# Designing a minibinder against a DUF3276 family protein

The target is a DUF3276 family protein, or possibly one domain of it, from the Bacteroidota/Chlorobiota group.

Target sequence: MENKKKEAIHKETVKAGSKTYFLNVKETQKGDPYVQIVESTKKDDSYVYNSIMIFDNAIPEFTKAVNKIAGFIENHANSDTKAA

Starting design: NDGARYTEKEAIREMRRRLRRLIDDPDIRQAQLDFLQDVLENIRDAPNATVTINGTAIDSKGNISAFGYIITKRRIKGVDLYRLVLKPLPVSHQ

Co-folded model of the target and the binder:
């Protein structure tokens, strides 16, 4: 099992033009969850993956920060109207 | 070894060997190997591929591991052969 490909226990996929973002929850060999964030770019036979793996020490704080950034972007786009 | 060609299983074994020298944390090493296997599965049907992998991992103590490598795949007479090239790693980071 450790040397076999492990399936993510949860996946989110975001397609944004030529890039695909994968947000995966996977498990270590000991069963501890971690988050894998992958930016994938494909052009012809060239594949570029930029990955970040976040183990349990930062997962909740990362999520809160991303939500704050999303809120900022929405509010900035509606500069004459507040979203809350 | 820079010019060596590997089958898929040999490439995984060789990368495991190299990652043991680069990454002390066994969970981070295995996560990188699992990701490599995901990538190899994704290109399985492509007869040629050049894959660049850049990775960053943060362990539970806040230590950062950063690494990169390039894998090239060629299908030669029905056999998939891979070459592994590690990118330069930070050698002075204090």
């Amino acid at each position: 099992m450790e040397n076999k490909k492990k399936e993510a226990i949860h996946k989110e996929t975001v397609k944004a033009g030529s890039k695909t973002y994968f947000l995966n929850v996977k498990e270590t060999q000991k069963g501890d969850p971690y988050v894998q964030i992958v930016e994938s770019t494909k052009k012809d036979d060239s594949y570029v993956y930029n990955s970040i793996m976040i183990f349990d020490n930062a997962i909740p704080e990362f999520t809160k920060a991303v939500n704050k950034i999303a809120g900022f972007i929405e509010n900035h786009a509606n500069s004459d109207t507040k979203a809350a | 070894n820079d010019g060596a060609r590997y089958t898929e299983k040999e490439a995984i074994r060789e990368m495991r060997r190299r990652l043991r020298r680069l990454i002390d944390d066994p969970d981070i090493r295995q996560a990188q190997l699992d990701f490599l296997q995901d990538v190899l599965e994704n290109i399985r049907d492509a007869p040629n591929a050049t894959v660049t992998i850049n990775g960053t991992a943060i362990d539970s103590k806040g230590n950062i591991s950063a690494f990169g490598y390039i894998i090239t795949k060629r299908r030669i007479k029905g056999v998939d052969l891979y070459r592994l090239v590690l990118k330069p790693l930070p050698v002075s980071h204090q």

All structures here are generated by a model, and every effect on binding is predicted from them rather than measured.

## The first strand, second helix and a loop

Step 1. What does A49G do in the binder's first strand?

Result: The predicted effect is negative. Ala49 rests against the target's Tyr47, whereas glycine only grazes the target's Asp45. Removing the methyl group probably costs both packing and backbone stiffness. The starting design remains the template, the best design so far, on which each step builds.

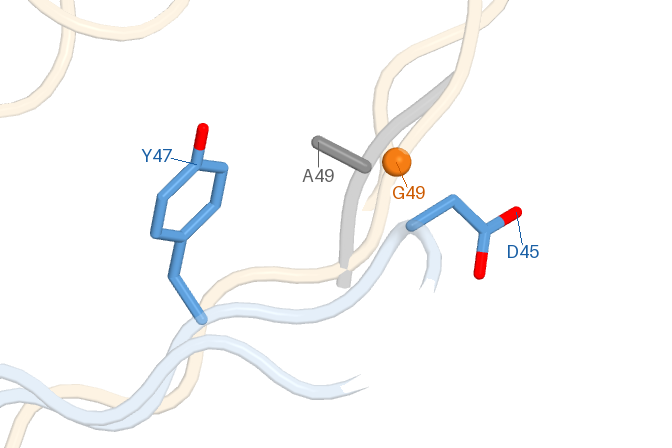
A49G near target Asp45 and Tyr47, with the old side chain gray, the new one orange and target residues blue. These views use one predicted model apiece and draw its polar contacts as dashes; the text goes by what most predictions agree on, which may be fewer bonds.

Step 2. What about D27E and F35H in the second helix, with N54Q and D59N in the first strand?

Result: Together they are predicted to be harmless, but bring no gain and are not kept. His35 still touches the target's Val38 and Met53 and hydrogen-bonds to its Gln36, perhaps offsetting lost contact with its Tyr49 and Ser51. Gln54 preserves the backbone pairing between the chains. Glu27 stays against the target's Thr28 but nears its negative Asp32, while Asn59 hardly reaches the target.

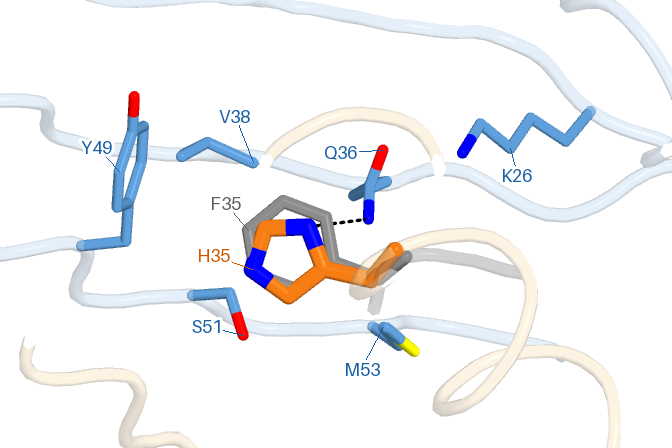
F35H among target Gln36, Val38, Tyr49, Ser51 and Met53.

Step 3. Does Q32E, in the second helix, matter?

Result: It is expected neither to help nor to hurt. Either side chain only brushes the target's Met53, so the new charge probably has little to act on. The template stands.

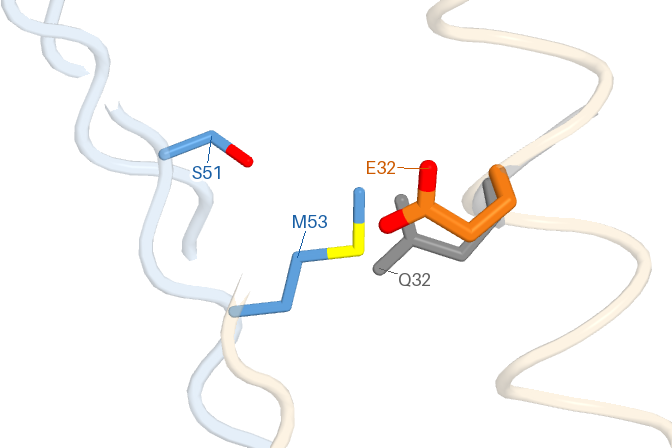
Q32E near target Ser51 and Met53.

Step 4. How does the loop mutation K61I fare?

Result: The predicted effect is neutral. Neither lysine nor isoleucine makes lasting contact with the target, which may be why such different chemistries are interchangeable. Lys61 stays.

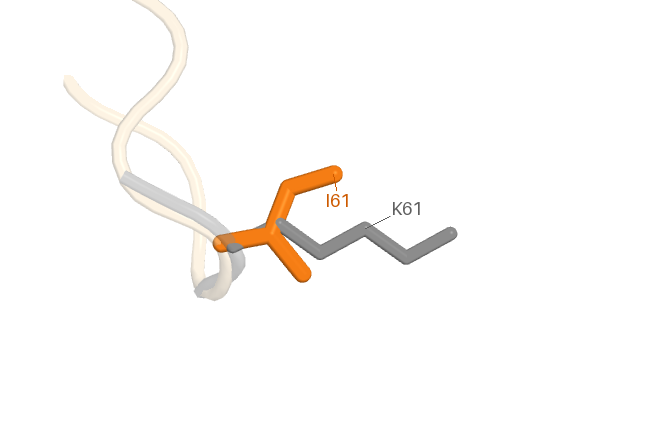
K61I, with no target residue close enough to draw.

## The helices and their neighbors

Step 5. What follows from R16K in the first helix, A31E and D34E in the second, and G62A in the second strand?

Result: This variant is far less likely to bind, by the model, and is dropped. It cannot be placed reliably on the target, so its contacts are unknown. In the template, Ala31 lies against the target's Tyr34 and Met53, while the other mutated residues make faint contact at most. A charged glutamate in that nonpolar spot is a plausible cause, but no mutation is isolated.

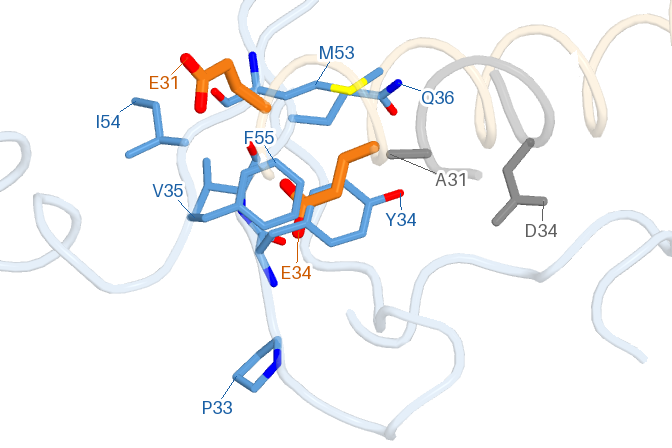
A31E and D34E laid onto the template's pose, near target Tyr34, Gln36, Met53 and Phe55.

Step 6. What happens with R16F in the first helix?

Result: It is predicted to be harmless, though no improvement. Arg16 only skims the target's Asn3, and phenylalanine finds no steady partner. The position appears peripheral, and arginine remains.

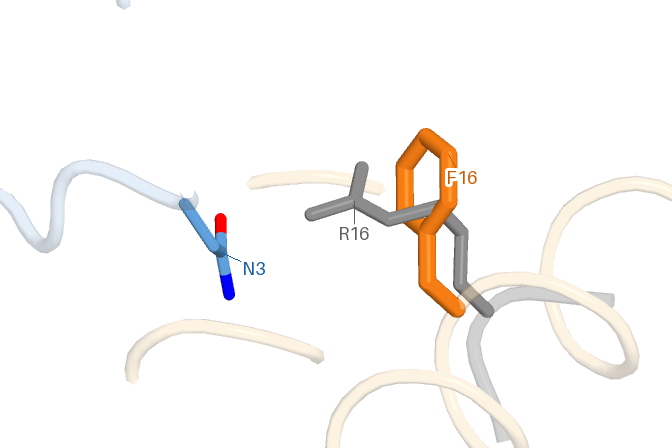
R16F near target Asn3.

Step 7. How do the helix mutations R16N, D27G and Q37V combine with N48H in the first strand?

Result: The set is expected to hurt and is discarded. Gly27 loses most of the contact with the target's Thr28, Val37 no longer reaches its Lys5, and Asn16 has no stable partner. His48 gains a hydrogen bond to the target's Asp45. The losses may outweigh that gain, and glycine and valine also suit helices poorly, but the blame cannot be assigned.

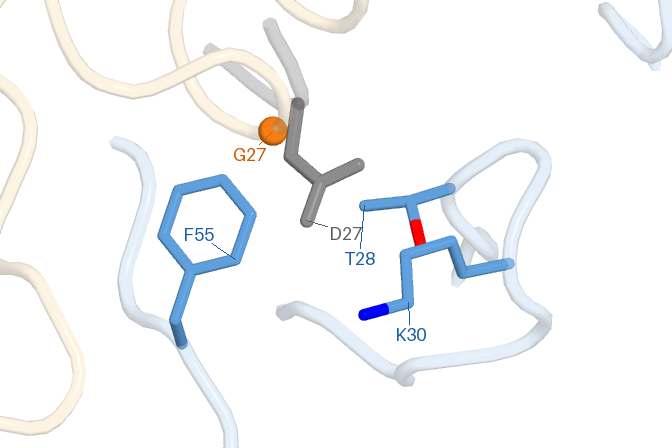
D27G near target Thr28, Lys30 and Phe55.

Step 8. What comes of Q30L, A31Y and Q32W in the second helix, plus N54H in the first strand?

Result: They are predicted to destabilize the complex, so the template holds. Leu30 stays against the target's Gln29, Trp32 finds no partner, and Tyr31 adds contacts with the target's Gln36 and Ser51. His54 keeps its backbone pairing but no longer packs against the target's Asn50. Further along, the binder's Thr56 loses its backbone bond to the target's Met53, suggesting a loosened strand.

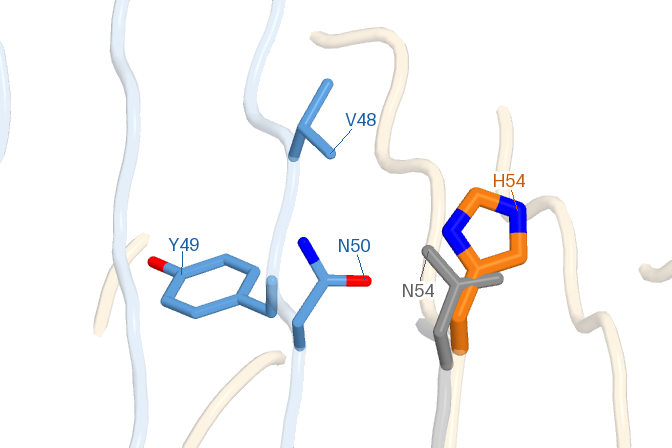
N54H beside target Val48, Tyr49 and Asn50.

Step 9. And what does A31Y do alone?

Result: It is predicted to be harmful and is not kept. Tyrosine retains alanine's contacts with the target's Tyr34 and Met53, reaches its Gln36 and hydrogen-bonds to its Ser51. However, the binder's Phe35 loses touch with that same Gln36. The ring may crowd a space better suited to alanine, so extra contacts need not mean a better fit.

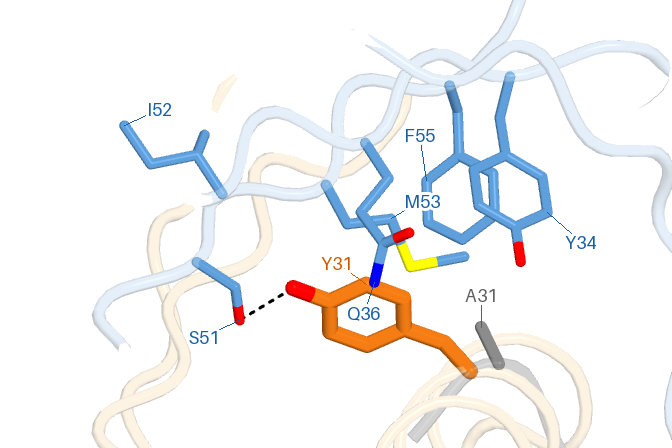
A31Y among target Tyr34, Gln36, Ser51 and Met53.

Step 10. Does I43V, in the second helix, make a difference?

Result: The design is about as likely to bind, by the model. Valine is a carbon smaller but still meets the target's Tyr47, apparently supplying enough nonpolar surface. Ile43 stays.

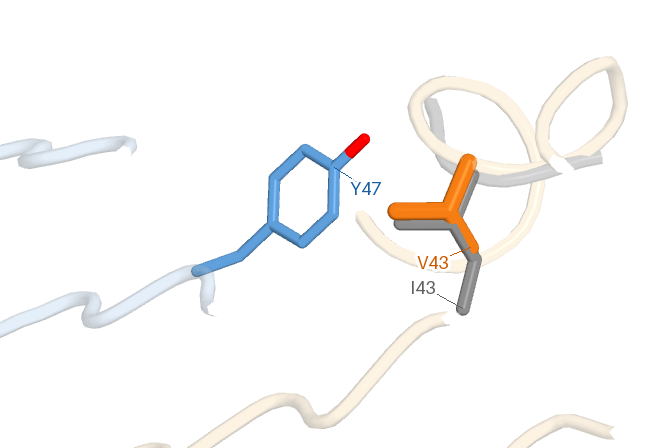
I43V beside target Tyr47.

## The paired strand and the helix alongside

Step 11. What is the effect of T50D in the first strand?

Result: The predicted effect is positive, and this variant becomes the template. Both residues form backbone hydrogen bonds with the target's Asp45 and Tyr47, so the contacts do not explain the gain. Attraction to the lysine-rich target is one possibility. A hydrogen bond from the binder's Asn54 to the target's Ser51 disappears, but it also vanishes in neutral and harmful steps, so it says little.

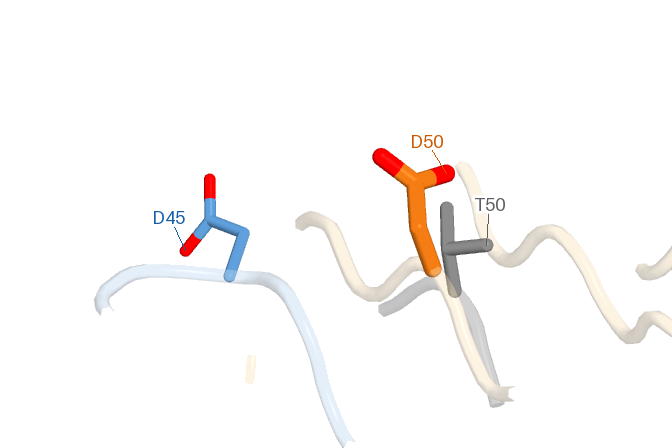
T50D near target Asp45.

Step 12. What does G55D do further along that strand?

Result: No clear help or harm is expected. Glycine lightly touches the target's Ser51, and aspartate adds only a glancing contact with its Met53. The binder's Thr56 now meets the target's Ile52, without evident benefit. The template keeps Gly55.

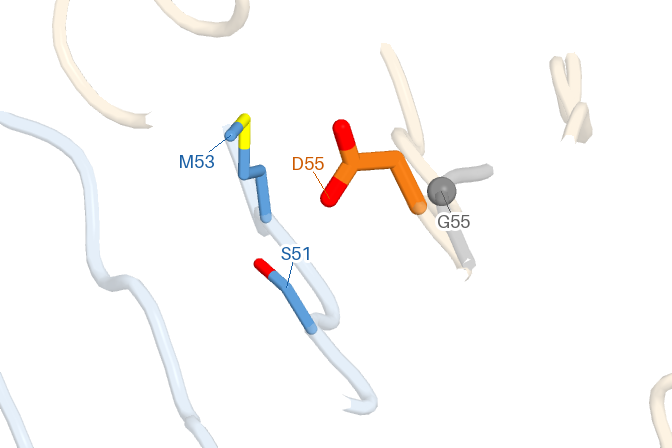
G55D near target Ser51 and Met53.

Step 13. How does F35R fare in the second helix?

Result: It is predicted to destabilize the complex severely and is rejected. Phe35 lies against the target's Val38, Tyr49 and Ser51. Arginine leaves Tyr49, reaches the target's Gln36 and hydrogen-bonds to Ser51. Histidine also left Tyr49 in step 2, in a variant that held level, so the likelier problem is a flexible, positive side chain replacing a ring on a partly nonpolar surface.

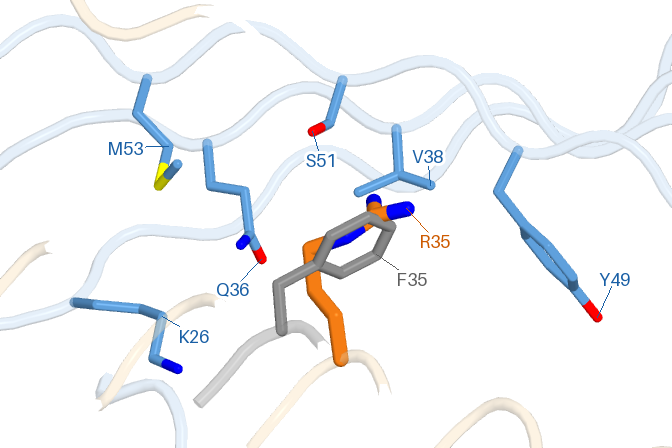
F35R among target Lys26, Gln36, Val38, Tyr49, Ser51 and Met53.

## Along the target's tyrosine-bearing strand

Step 14. What happens with V51Y in the binder's first strand?

Result: The predicted effect is strongly negative, and Val51 stays. Valine touches both Tyr47 and Tyr49 of the target, while tyrosine touches only Tyr47. The binder's Ile43 also loses Tyr47, and its Asp50 loses the backbone bond to the target's Asp45. The large ring seems to pry this end of the interface apart.

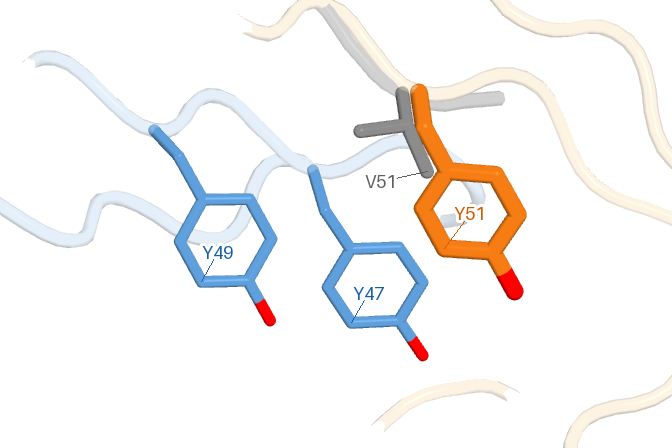
V51Y beside target Tyr47 and Tyr49.

Step 15. What about A49Q in the same strand?

Result: It is expected to hurt and is set aside. Glutamine keeps alanine's contact with the target's Tyr47 and adds a hydrogen bond to the backbone of its Asp45. The contacts offer no reason for the decline, though confining a long polar side chain may carry a cost.

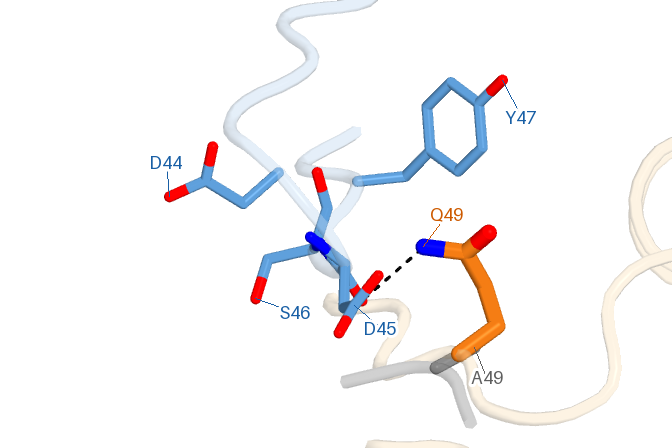
A49Q near target Asp44, Asp45, Ser46 and Tyr47.

Step 16. And A49D at that position?

Result: It is predicted to be very harmful. Aspartate only grazes the target's Asp45 and Tyr47. The binder's Ile43 and Val51 both lose Tyr47, and its Asp50 loses the backbone bond to Asp45. Repulsion from the target's acidic turn is a likely contributor. Ala49 stays, having outperformed glycine, glutamine and aspartate, perhaps because it is both small and nonpolar.

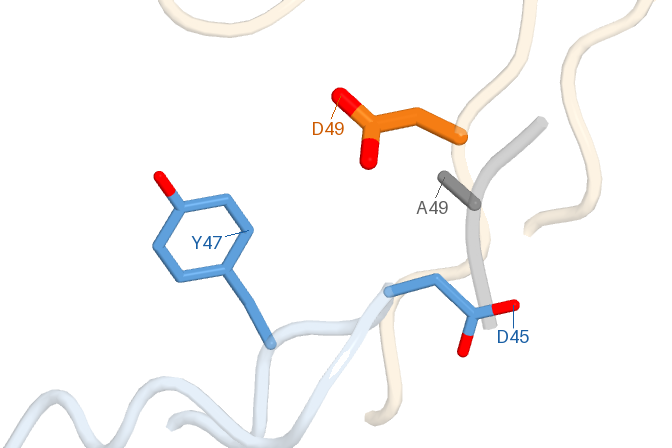
A49D near target Asp45 and Tyr47.

Step 17. What does V39A do in the second helix?

Result: The design is less likely to bind, by the model. Both side chains touch the target's Tyr49, but alanine presumably covers less of the ring. Val39 is retained.

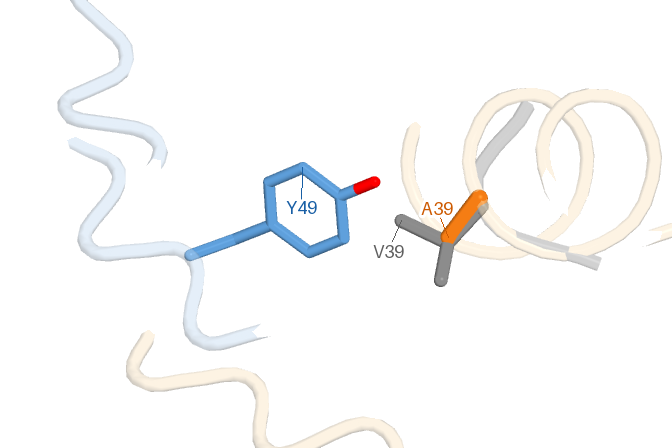
V39A beside target Tyr49.

Step 18. How does A46I fare in the loop before the first strand?

Result: The predicted effect is negative, so Ala46 stays. Alanine scarcely touches the target's Tyr47. Isoleucine presses against it, but the binder's Ile43 loses its own contact with the ring. The added bulk appears to displace existing packing.

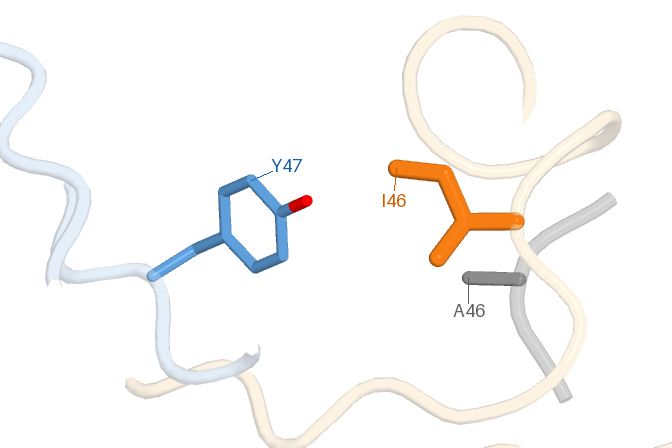
A46I beside target Tyr47.

Step 19. What follows from N42D in the second helix, with G55D, T56I and A57V in the first strand?

Result: The combination is predicted to stabilize the complex and becomes the template. Asp42 keeps asparagine's hydrogen bond to the target's Tyr49 and adds a salt bridge to its Lys42. The strand residues, previously in faint contact at most, now engage. Asp55 hydrogen-bonds to the target's Ser51, Ile56 pairs with the backbone of its Ser51 and Met53 and touches its Ile52, and Val57 covers its Met53 and Phe55. The binder's Phe35 gives up contact with Tyr49.

Isoleucine and valine favor strands, which may firm up the pairing. G55D alone was neutral, so the gain probably needs at least one of the other mutations, but none can be singled out.

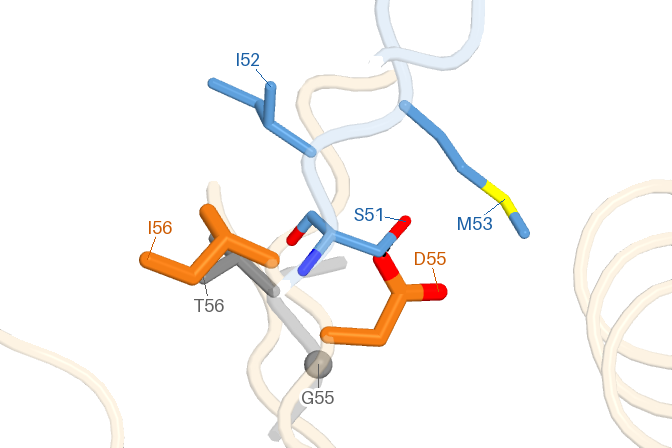
T56I and G55D beside target Ser51, Ile52 and Met53.

## The complex as a whole

The best design comes from step 19 and carries N42D, T50D, G55D, T56I and A57V. It is far more likely to bind than the starting design, by the model, and its interface is predicted with confidence.

Final design: NDGARYTEKEAIREMRRRLRRLIDDPDIRQAQLDFLQDVLEDIRDAPNADVTINDIVIDSKGNISAFGYIITKRRIKGVDLYRLVLKPLPVSHQ

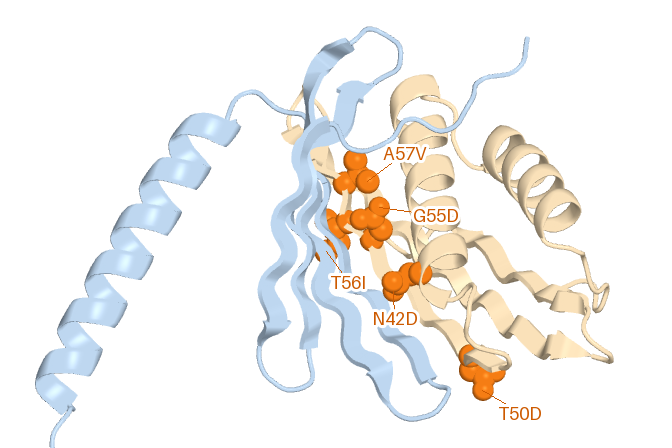
The whole final complex, with the target pale blue, the binder pale orange and side chains that differ from the start as orange spheres.

What does this target want from a binder? The predictions favor a strand, binder residues 50 to 58, that pairs backbone to backbone with the target from Asp45 to Phe55. Aspartate is preferred to threonine at binder position 50. Branched nonpolar residues at 56 and 57 suit the target's Ile52, Met53 and Phe55, though they were tested only in combination.

Around the target's Tyr47 and Tyr49, the predictions favor closely fitted nonpolar side chains on the binder: valine at 39 and 51, isoleucine or valine at 43, and alanine at 46 and 49. The second helix fares best with a small residue at 31 and a ring at 35. Its acidic Asp27, Asp38, Glu41 and Asp42 form modelled salt bridges with the target's lysines.

The changes to avoid, by these predictions, are extra bulk at binder positions 31, 46 and 51, trimming at 39 or 49, arginine at 35, and polar or especially acidic side chains at 49. New hydrogen bonds do not reliably help when the existing fit is already close.